Interviewer: What is the target, and where does the antibody sit on it?

Designer: It is a Mor transcription activator family protein from Carnobacteriaceae, possibly just one domain. The site spans several helices and a connecting loop, with hydrophobic side chains bordered by positive charges. All structures and outcomes here come from computed models of the complex, with nothing measured.

Interviewer: The target sequence is: MNLVSIAHDYVIEVIGEDKFNELCEKYAGHTLYFPKKRNPFNTTNERNEWIFKAFMSGRGYEFIANEVGLQRDTVIRIIKECTKTKKESLK

The starting antibody Fv, numbered sequentially along each chain, is: VH: QVQLVQSGAEVKKPGSSVKVSCKASGYDFDEEIIHWVRQAPGQGLEWMGVIVHEVGFIDYNQRFKGRVTITADESTSTAYMELSSLRSEDTAVYYCARSPLGELALPYWGQGTLVTVSS VL: DIVMTQTPLSLSVTPGQPASISCRSSRSVVDDFGTIDVHWYLQKPGQSPQLLIYKVSNRFIGVPDRFSGSGSGTDFTLKISRVEAEDVGVYYCSQSLQGRNTFGQGTKLEIK

Co-folded model of the target and the binder:
């Protein structure tokens, strides 16, 4: 997890001053964490299928973890479970 | 320095089985993809299958499905390929090859194991 | 399975001259992430194969810059700008889509 301090002018450049002022009024004094990647998946199953497809395409665990915002060991566990489920479906 | 050392040459009779070992040194066995490739005399390379032992993933070339079994022993850093119901056309040099996760190319190869199947 | 077809199957080259080997896949080898996992190997006489080029155009460490790879779609090419005596052997292309490998038939390179 990487925490990055962002200057106010940079945020204003992205969303505009009106939106920035609206955030300041609503969330004054709070801190916002920006993850490396927003979760683009609707379900855990969809995310896990993407992880397994990336693994099957030869992507390493660290690359996959960074892309989906998970820890490396969590990615390994998910791949192990996907592999097990694939074996069961072939019985 | 990565090294893959294979078991020695074998002479087998038709109908028997052979198990070739591939011991890895100089790398972390847990993060490796091990492939098996064979080469009949004067012929090209033929992929047999792959194992990623850390996640239990195994896949085989359909031509060998049912006759080939690929396994690994983490405690000895050794992968195995067993080919059953041997025929004379299975005479070949059998290679193990390593592919680190994040790459699908095969940069590291064992020395090869000649398996001769003759009556 | 994806078939990799090499041409020519044999070539004889005067030292210092260029050489070109083509490899064609029977269907697309582009993965779901836009990567083309086509690789080139050299097997020198009496040796195990060695990796030359991975992912179409990337030279493996220690491979001389006279070797280059290119291609897209289903057509891939290995070029040697100036063939040297040490380049003798059999060249194989491969694809490794989804971790499943197929190799071309091999191209034997000889020195005239």
């Amino acid at each position: 997890m990487n925490l990055v301090s962002i200057a106010h002018d940079y945020v204003i450049e992205v969303i505009g001053e009106d939106k920035f002022n609206e955030l300041c009024e609503k969330y004054a004094g709070h801190t916002l964490y920006f993850p490396k990647k927003r979760n683009p998946f609707n379900t855990t199953n969809e995310r896990n299928e993407w992880i397994f497809k990336a693994f099957m395409s030869g992507r390493g665990y660290e690359f996959i973890a960074n892309e989906v915002g998970l820890q490396r060991d969590t990615v390994i566990r998910i791949i192990k479970e996907c592999t097990k489920t694939k074996k069961e479906s072939l019985k | 320095q990565v090294q893959l050392v294979q078991s020695g040459a074998e002479v087998k009779k038709p109908g028997s089985s052979v198990k070739v070992s591939c011991k890895a040194s100089g790398y972390d066995f847990d993060e490796e993809i091990i492939h098996w490739v064979r080469q009949a005399p004067g012929q090209g390379l033929e992929w047999m299958g792959v194992i990623v032992h850390e996640v239990g993933f195994i896949d085989y070339n359909q031509r060998f499905k049912g006759r080939v079994t690929i396994t690994a022993d983490e405690s000895t850093s050794t992968a195995y390929m067993e080919l059953s119901s041997l025929r004379s056309e299975d005479t070949a040099v059998y290679y193990c090859a390593r592919s680190p996760l994040g790459e699908l190319a095969l940069p590291y190869w064992g020395q090869g194991t000649l398996v001769t199947v003759s009556s | 399975d994806i078939v990799m077809t090499q041409t020519p199957l044999s070539l004889s080259v005067t030292p210092g001259q260029p050489a070109s080997i083509s490899c064609r896949s029977s269907r697309s080898v582009v993965d779901d992430f836009g990567t083309i996992d086509v690789h080139w190997y050299l097997q020198k006489p009496g040796q195990s194969p060695q990796l030359l080029i991975y992912k179409v155009s990337n030279r493996f460490i220690g491979v001389p810059d006279r070797f280059s790879g290119s291609g897209s779609g289903t057509d891939f090419t290995l070029k040697i700008s100036r063939v040297e005596a040490e380049d003798v052997g059999v060249y194989y292309c491969s694809q490794s889509l989804q971790g499943r490998n197929t190799f071309g038939q091999g191209t034997k390179l000889e020195i005239k």

How do they meet?

Designer: In CDR-H2, heavy V52, V55 and F57 gather around target F55, with heavy V55 also reaching target Y61, I79 and K80. CDR-H3 follows the target loop, where heavy G102 makes a backbone hydrogen bond with target G58. Light F33 lies against target W50, K53, A54, S57 and R59. Salt bridges join heavy E31 to target R72 and light D31 to target R59. Each variant is compared with the parent, the best design so far.

Interviewer: What does heavy E31D do in CDR-H1?

Designer: The modelled interface holds level. Aspartate is one carbon shorter but keeps the negative charge and the salt bridge to target R72. Elsewhere, heavy F57 picks up target F52, and light G99 forms a backbone hydrogen bond with target M56, without net benefit. The parent stays.

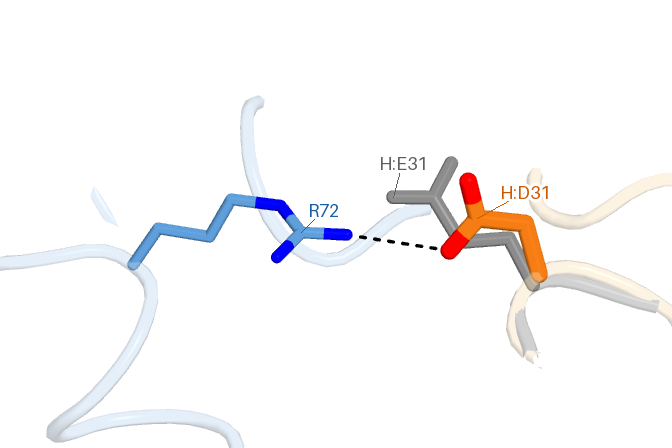
Heavy E31D beside target R72, with the old side chain gray, the new one orange and target residues blue. The close-ups each come from a single predicted structure, whose polar contacts are dashed; only those that persist from model to model count as bonds in the text.

Interviewer: How about heavy F57T/light F33G?

Designer: It comes out far behind in the prediction and is dropped. In the parent, heavy F57 covers target F55 and M56, while light F33 spreads across the patch around target W50. Threonine is much smaller and glycine has no side chain, so lost hydrophobic burial is a plausible cause. The variant has no reliable placement on the target, however, and the two effects cannot be separated.

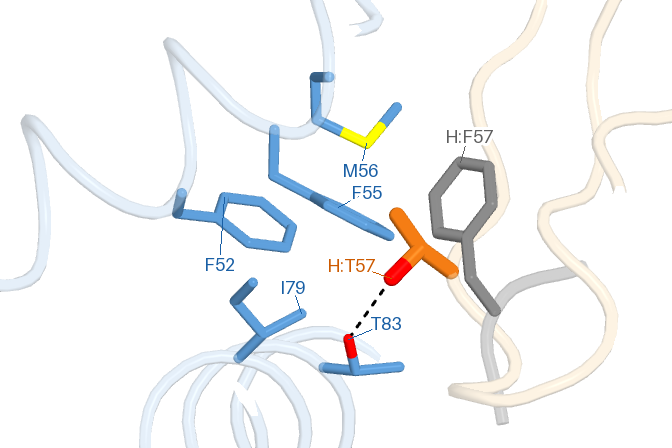
Heavy F57T with target F52, F55, M56, I79 and T83.

Interviewer: And heavy E54R/V55L, both in CDR-H2?

Designer: The modelled interface deteriorates, so the parent is kept. Heavy E54 normally rests against target I76, and heavy V55 nestles among target F55, Y61, I79 and K80. Arginine brings positive charge toward a basic surface, and leucine may crowd the space valine fills. Both ideas are tentative, since the prediction settles on no trustworthy arrangement.

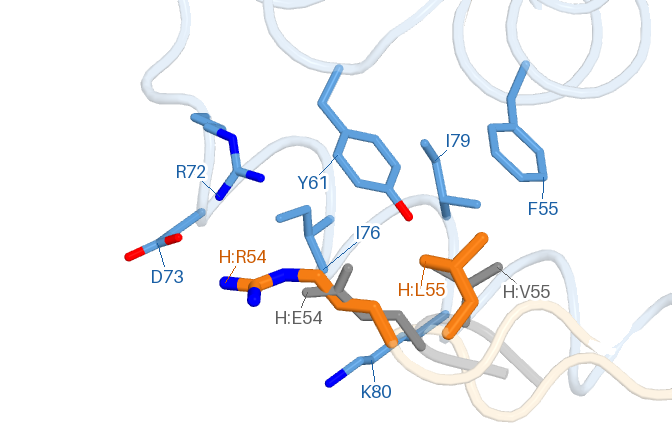
Heavy E54R/V55L with target F55, Y61, R72, D73, I76, I79 and K80.

Interviewer: What happens with heavy L101I/light Q98N, in CDR-H3 and CDR-L3?

Designer: This pair comes out ahead in the prediction and becomes the parent. Heavy L101 contacts target F55, G60 and Y61, whereas isoleucine, which branches nearer the backbone, here meets only Y61. Light 98 just grazes target M56 before and after. Heavy E54 gains a hydrogen bond to target Y61, while heavy G102 loses its bond to target G58. These mixed changes do not clearly explain the gain, and neither replacement can take the credit alone.

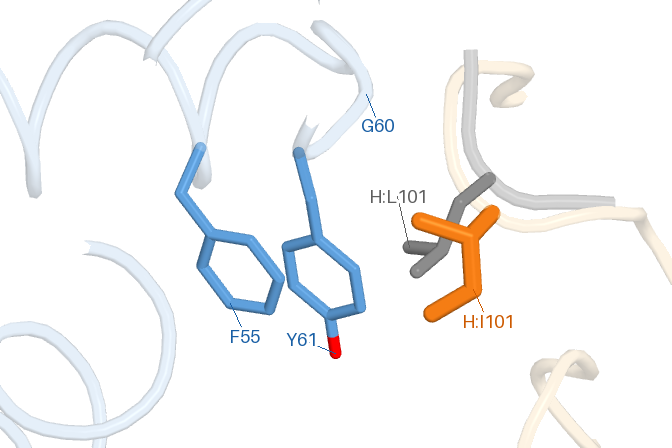
Heavy L101I with target F55, G60 and Y61.

Interviewer: What about light G99M in CDR-L3?

Designer: The modelled interface improves greatly. Glycine only brushes target M56, but methionine extends a flexible, nonpolar side chain against both target F55 and M56. It probably buries hydrophobic surface that glycine leaves uncovered. As the only replacement, it accounts for the gain, and it joins heavy L101I/light Q98N in the new parent.

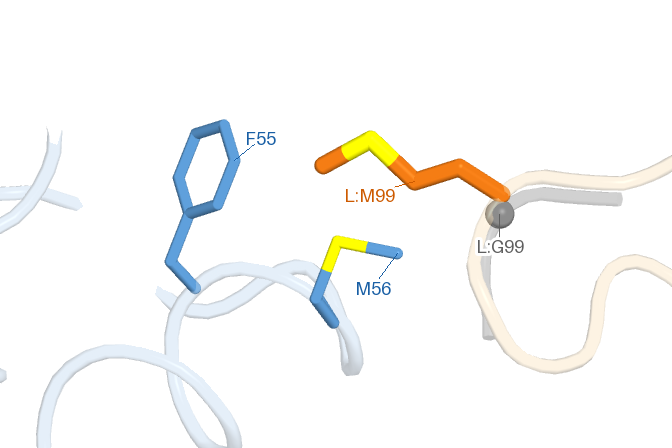
Light G99M with target F55 and M56.

Interviewer: How does heavy E31D/F57Y fare on that parent?

Designer: It finishes about even in the prediction and is not adopted. This time heavy D31 has no lasting contact, so the bridge to target R72 disappears. At heavy 57, tyrosine keeps phenylalanine's contacts with target M56 and T83 but trades target F55 for F52. The retained aromatic ring seems to do a similar job.

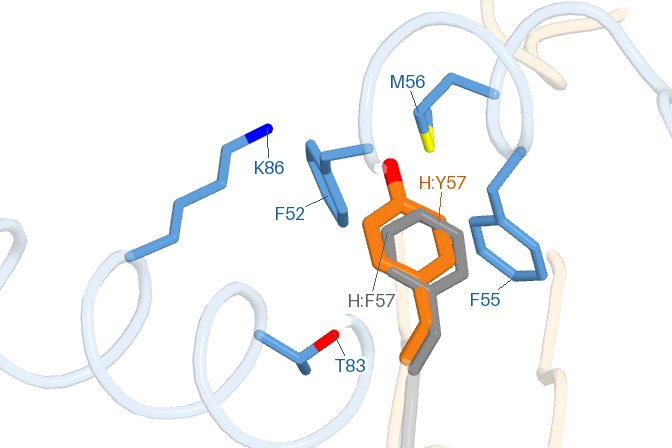
Heavy F57Y with target F52, F55, M56, T83 and K86.

Interviewer: And heavy E31D alone on this parent?

Designer: The modelled interface is essentially unchanged, and so the parent stands. The shorter acid again fails to hold target R72. Losing that salt bridge at no evident cost suggests it contributes little, perhaps because water competes for both charges.

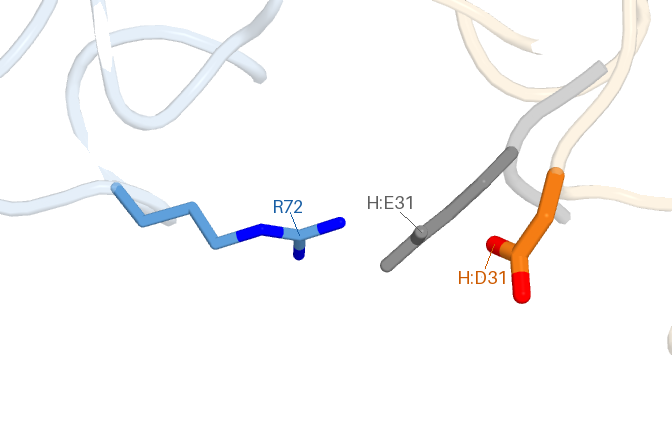
Heavy E31D with target R72.

Interviewer: What does heavy F57Y do by itself?

Designer: It comes out neither ahead nor behind in the prediction. Tyrosine preserves the contacts with target F55, M56 and T83 and adds target F52. There appears to be room for its hydroxyl, but the extra contact brings no advantage, and phenylalanine stays.

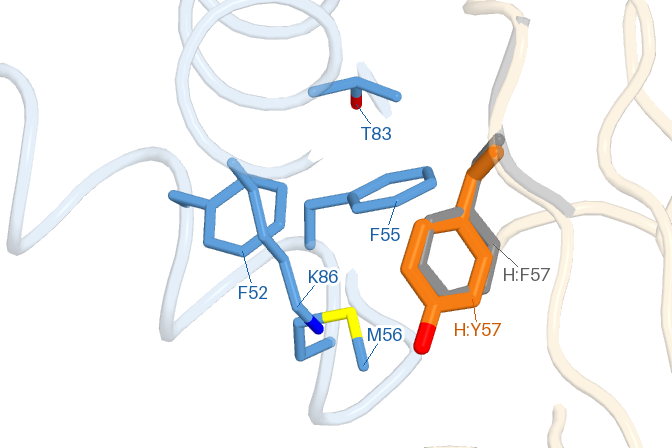
Heavy F57Y with target F52, F55, M56, T83 and K86.

Interviewer: What about heavy G56D, also in CDR-H2?

Designer: The prediction puts it level with the parent, which is retained. Glycine skims target T83 and K87, and aspartate adds only a faint touch on target K80, while heavy V55 gains contact with target I76. An acid near lysines might look promising, but no salt bridge forms.

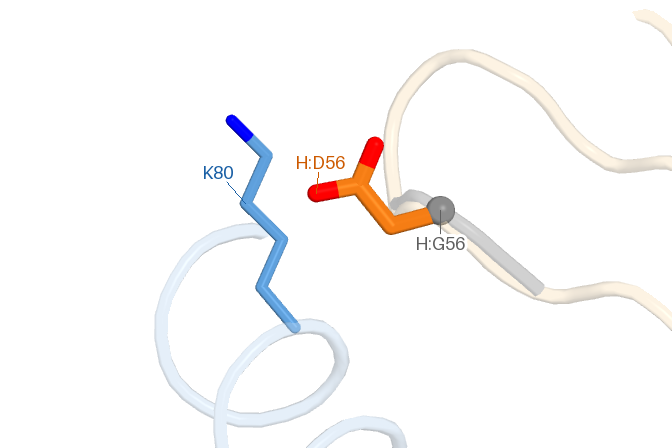
Heavy G56D with target K80.

Interviewer: And light D37E in CDR-L1?

Designer: There is no real change in the modelled interface. Both acids make only glancing contact with target S57, so the added length finds no new partner. Aspartate remains.

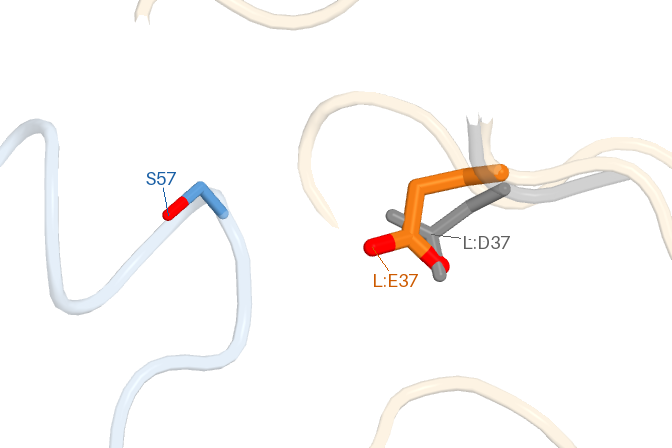
Light D37E with target S57.

Interviewer: How does heavy E54W/light M99D turn out?

Designer: The modelled interface deteriorates sharply, and the pair is discarded. In the parent, heavy E54 lies against target Y61 and I76, and light M99 against target F55 and M56. Tryptophan may be too bulky for the first spot, and aspartate would put a charge against the hydrophobic second one. With no dependable model of how this variant docks, either or both could be responsible.

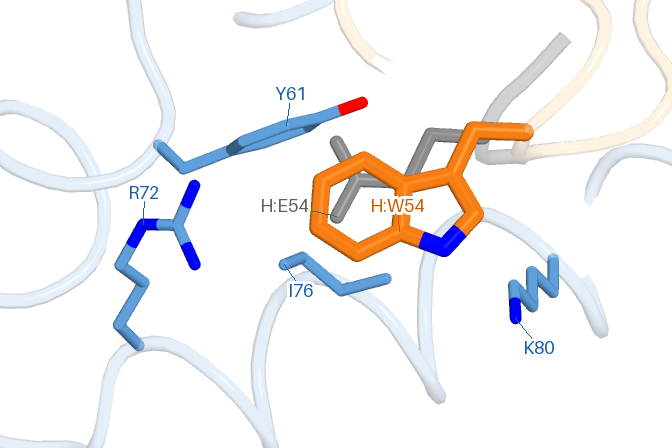
Heavy E54W with target Y61, R72, I76 and K80.

Interviewer: What about heavy E54D?

Designer: That is roughly a tie in the prediction. Aspartate gives up glutamate's packing against target Y61 and I76 but hydrogen-bonds to Y61. Either acid seems to suit this position, and the parent keeps glutamate.

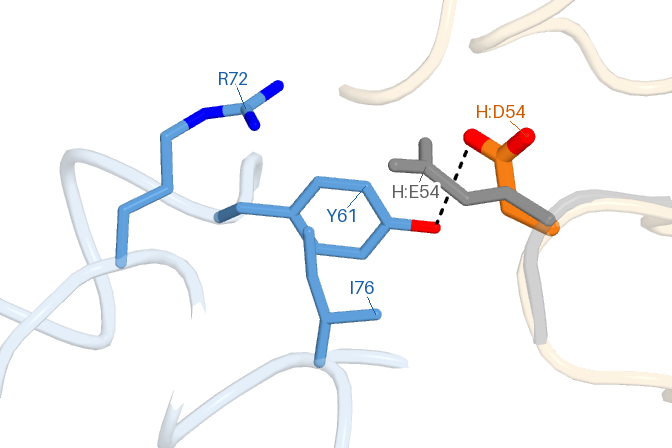
Heavy E54D with target Y61, R72 and I76.

Interviewer: And heavy D30S/F57Y?

Designer: The modelled interface stays about where it is, and neither replacement carries forward. Heavy 30, in CDR-H1, has no consistent target contact as aspartate or serine. Heavy Y57 meets target F52 in place of F55 while keeping target M56 and T83, again suggesting that either ring serves.

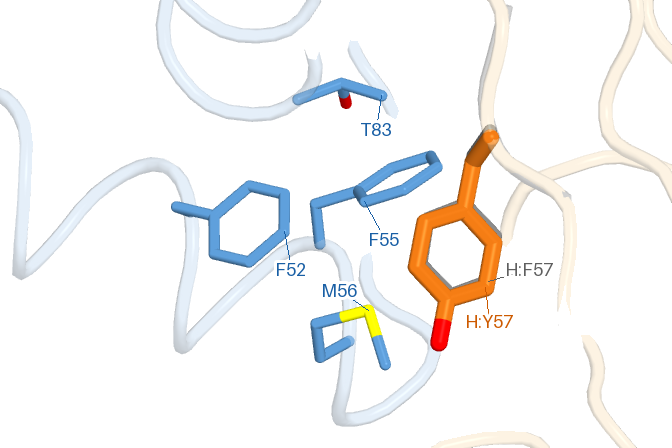
Heavy F57Y with target F52, F55, M56 and T83.

Interviewer: What comes of heavy L104K/light D31N, in CDR-H3 and CDR-L1?

Designer: It falls behind the parent in the prediction and is set aside. Lysine keeps leucine's contacts with target S57 and G58 and adds a hydrogen bond to the S57 backbone. Light N31 still lies against target S57 but, being uncharged, loses the salt bridge to target R59. The hydrogen bond from light T35 to that arginine goes too. Losing this network is a likely cause, though adding positive charge near a basic surface could also contribute.

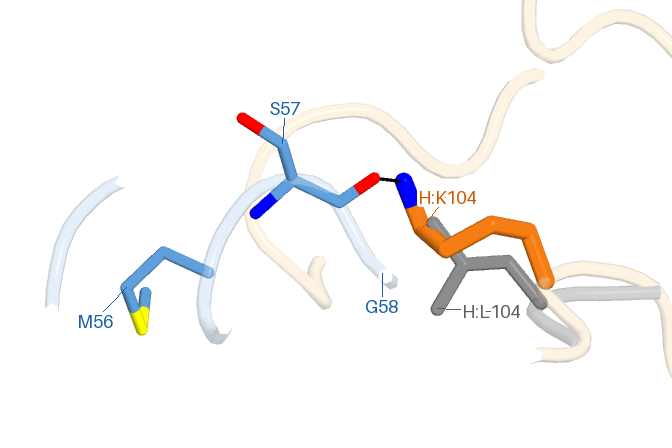
Heavy L104K with target M56, S57 and G58, the old binder superimposed on the new pose.

Interviewer: How about heavy D30V?

Designer: It draws even in the prediction, leaving the parent in place. Neither the acid nor the nonpolar valine engages the target consistently, which probably explains why such different chemistry matters so little.

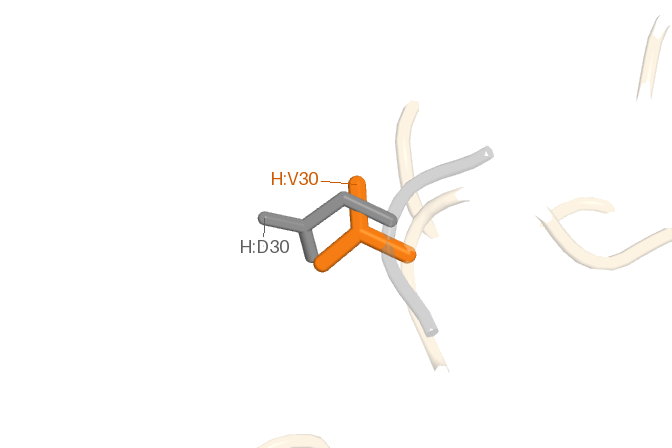
Heavy D30V, with no target residue near enough to draw.

Interviewer: And heavy G56Q?

Designer: The modelled interface neither improves nor deteriorates. Where glycine skims target T83 and K87, the longer glutamine leans against target K80. This position seems to accept a polar side chain without benefiting from it, so glycine stays.

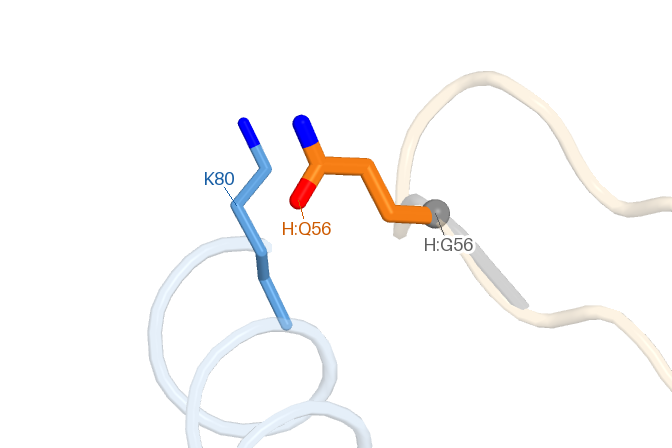
Heavy G56Q with target K80.

Interviewer: What does heavy E31Y/light N98T do?

Designer: The prediction rates it much like the parent, and it is not taken up. Tyrosine loses the salt bridge to target R72 and finds no stable substitute. Threonine, like asparagine, only grazes target M56. That fits the idea that neither side chain carries much of the interface.

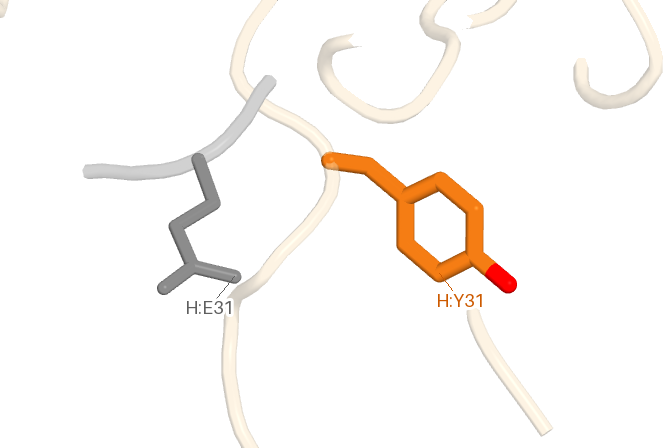
Heavy E31Y, the old binder superimposed on the new pose, with no target residue near enough to draw.

Interviewer: Which design is best overall?

Designer: The one carrying heavy L101I/light Q98N/light G99M, which comes out far ahead of the start in the prediction. Its model includes the bond between heavy G102 and target G58 once more, plus a salt bridge from light D32 to target K53. Confidence in that interface is moderate, and real binding is unknown.

Its sequence is: VH: QVQLVQSGAEVKKPGSSVKVSCKASGYDFDEEIIHWVRQAPGQGLEWMGVIVHEVGFIDYNQRFKGRVTITADESTSTAYMELSSLRSEDTAVYYCARSPIGELALPYWGQGTLVTVSS VL: DIVMTQTPLSLSVTPGQPASISCRSSRSVVDDFGTIDVHWYLQKPGQSPQLLIYKVSNRFIGVPDRFSGSGSGTDFTLKISRVEAEDVGVYYCSQSLNMRNTFGQGTKLEIK

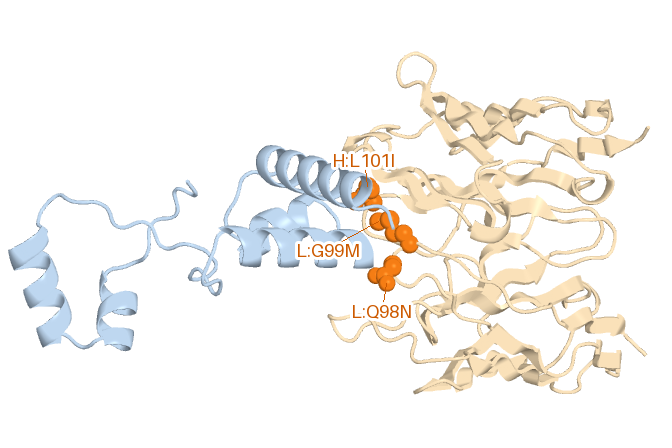
The whole final complex, with the target pale blue, the binder pale orange and side chains that differ from the start as orange spheres.

Interviewer: So what does this target want from a binder?

Designer: Most clearly, the predictions favor nonpolar cover over target F55 and M56, supplied by methionine at light 99 and phenylalanine or tyrosine at heavy 57. The favored design also keeps compact valines at heavy 52 and 55, isoleucine at heavy 101 against target Y61, leucine at heavy 104 along the target loop, and an aromatic ring at light 33. Around that core, it has an acid at heavy 54, and light D31 and T35 holding target R59. Heavy 30, 31 and 56 and light 37 and 98 offer little through the single or paired replacements that leave the prediction level.

The predictions argue against stripping both aromatic rings, combining a large residue at heavy 54 with a bulkier heavy 55 or a charged light 99, and neutralizing light 31 while making heavy 104 positive. Each warning comes from a pair of replacements, so the individual shares remain uncertain.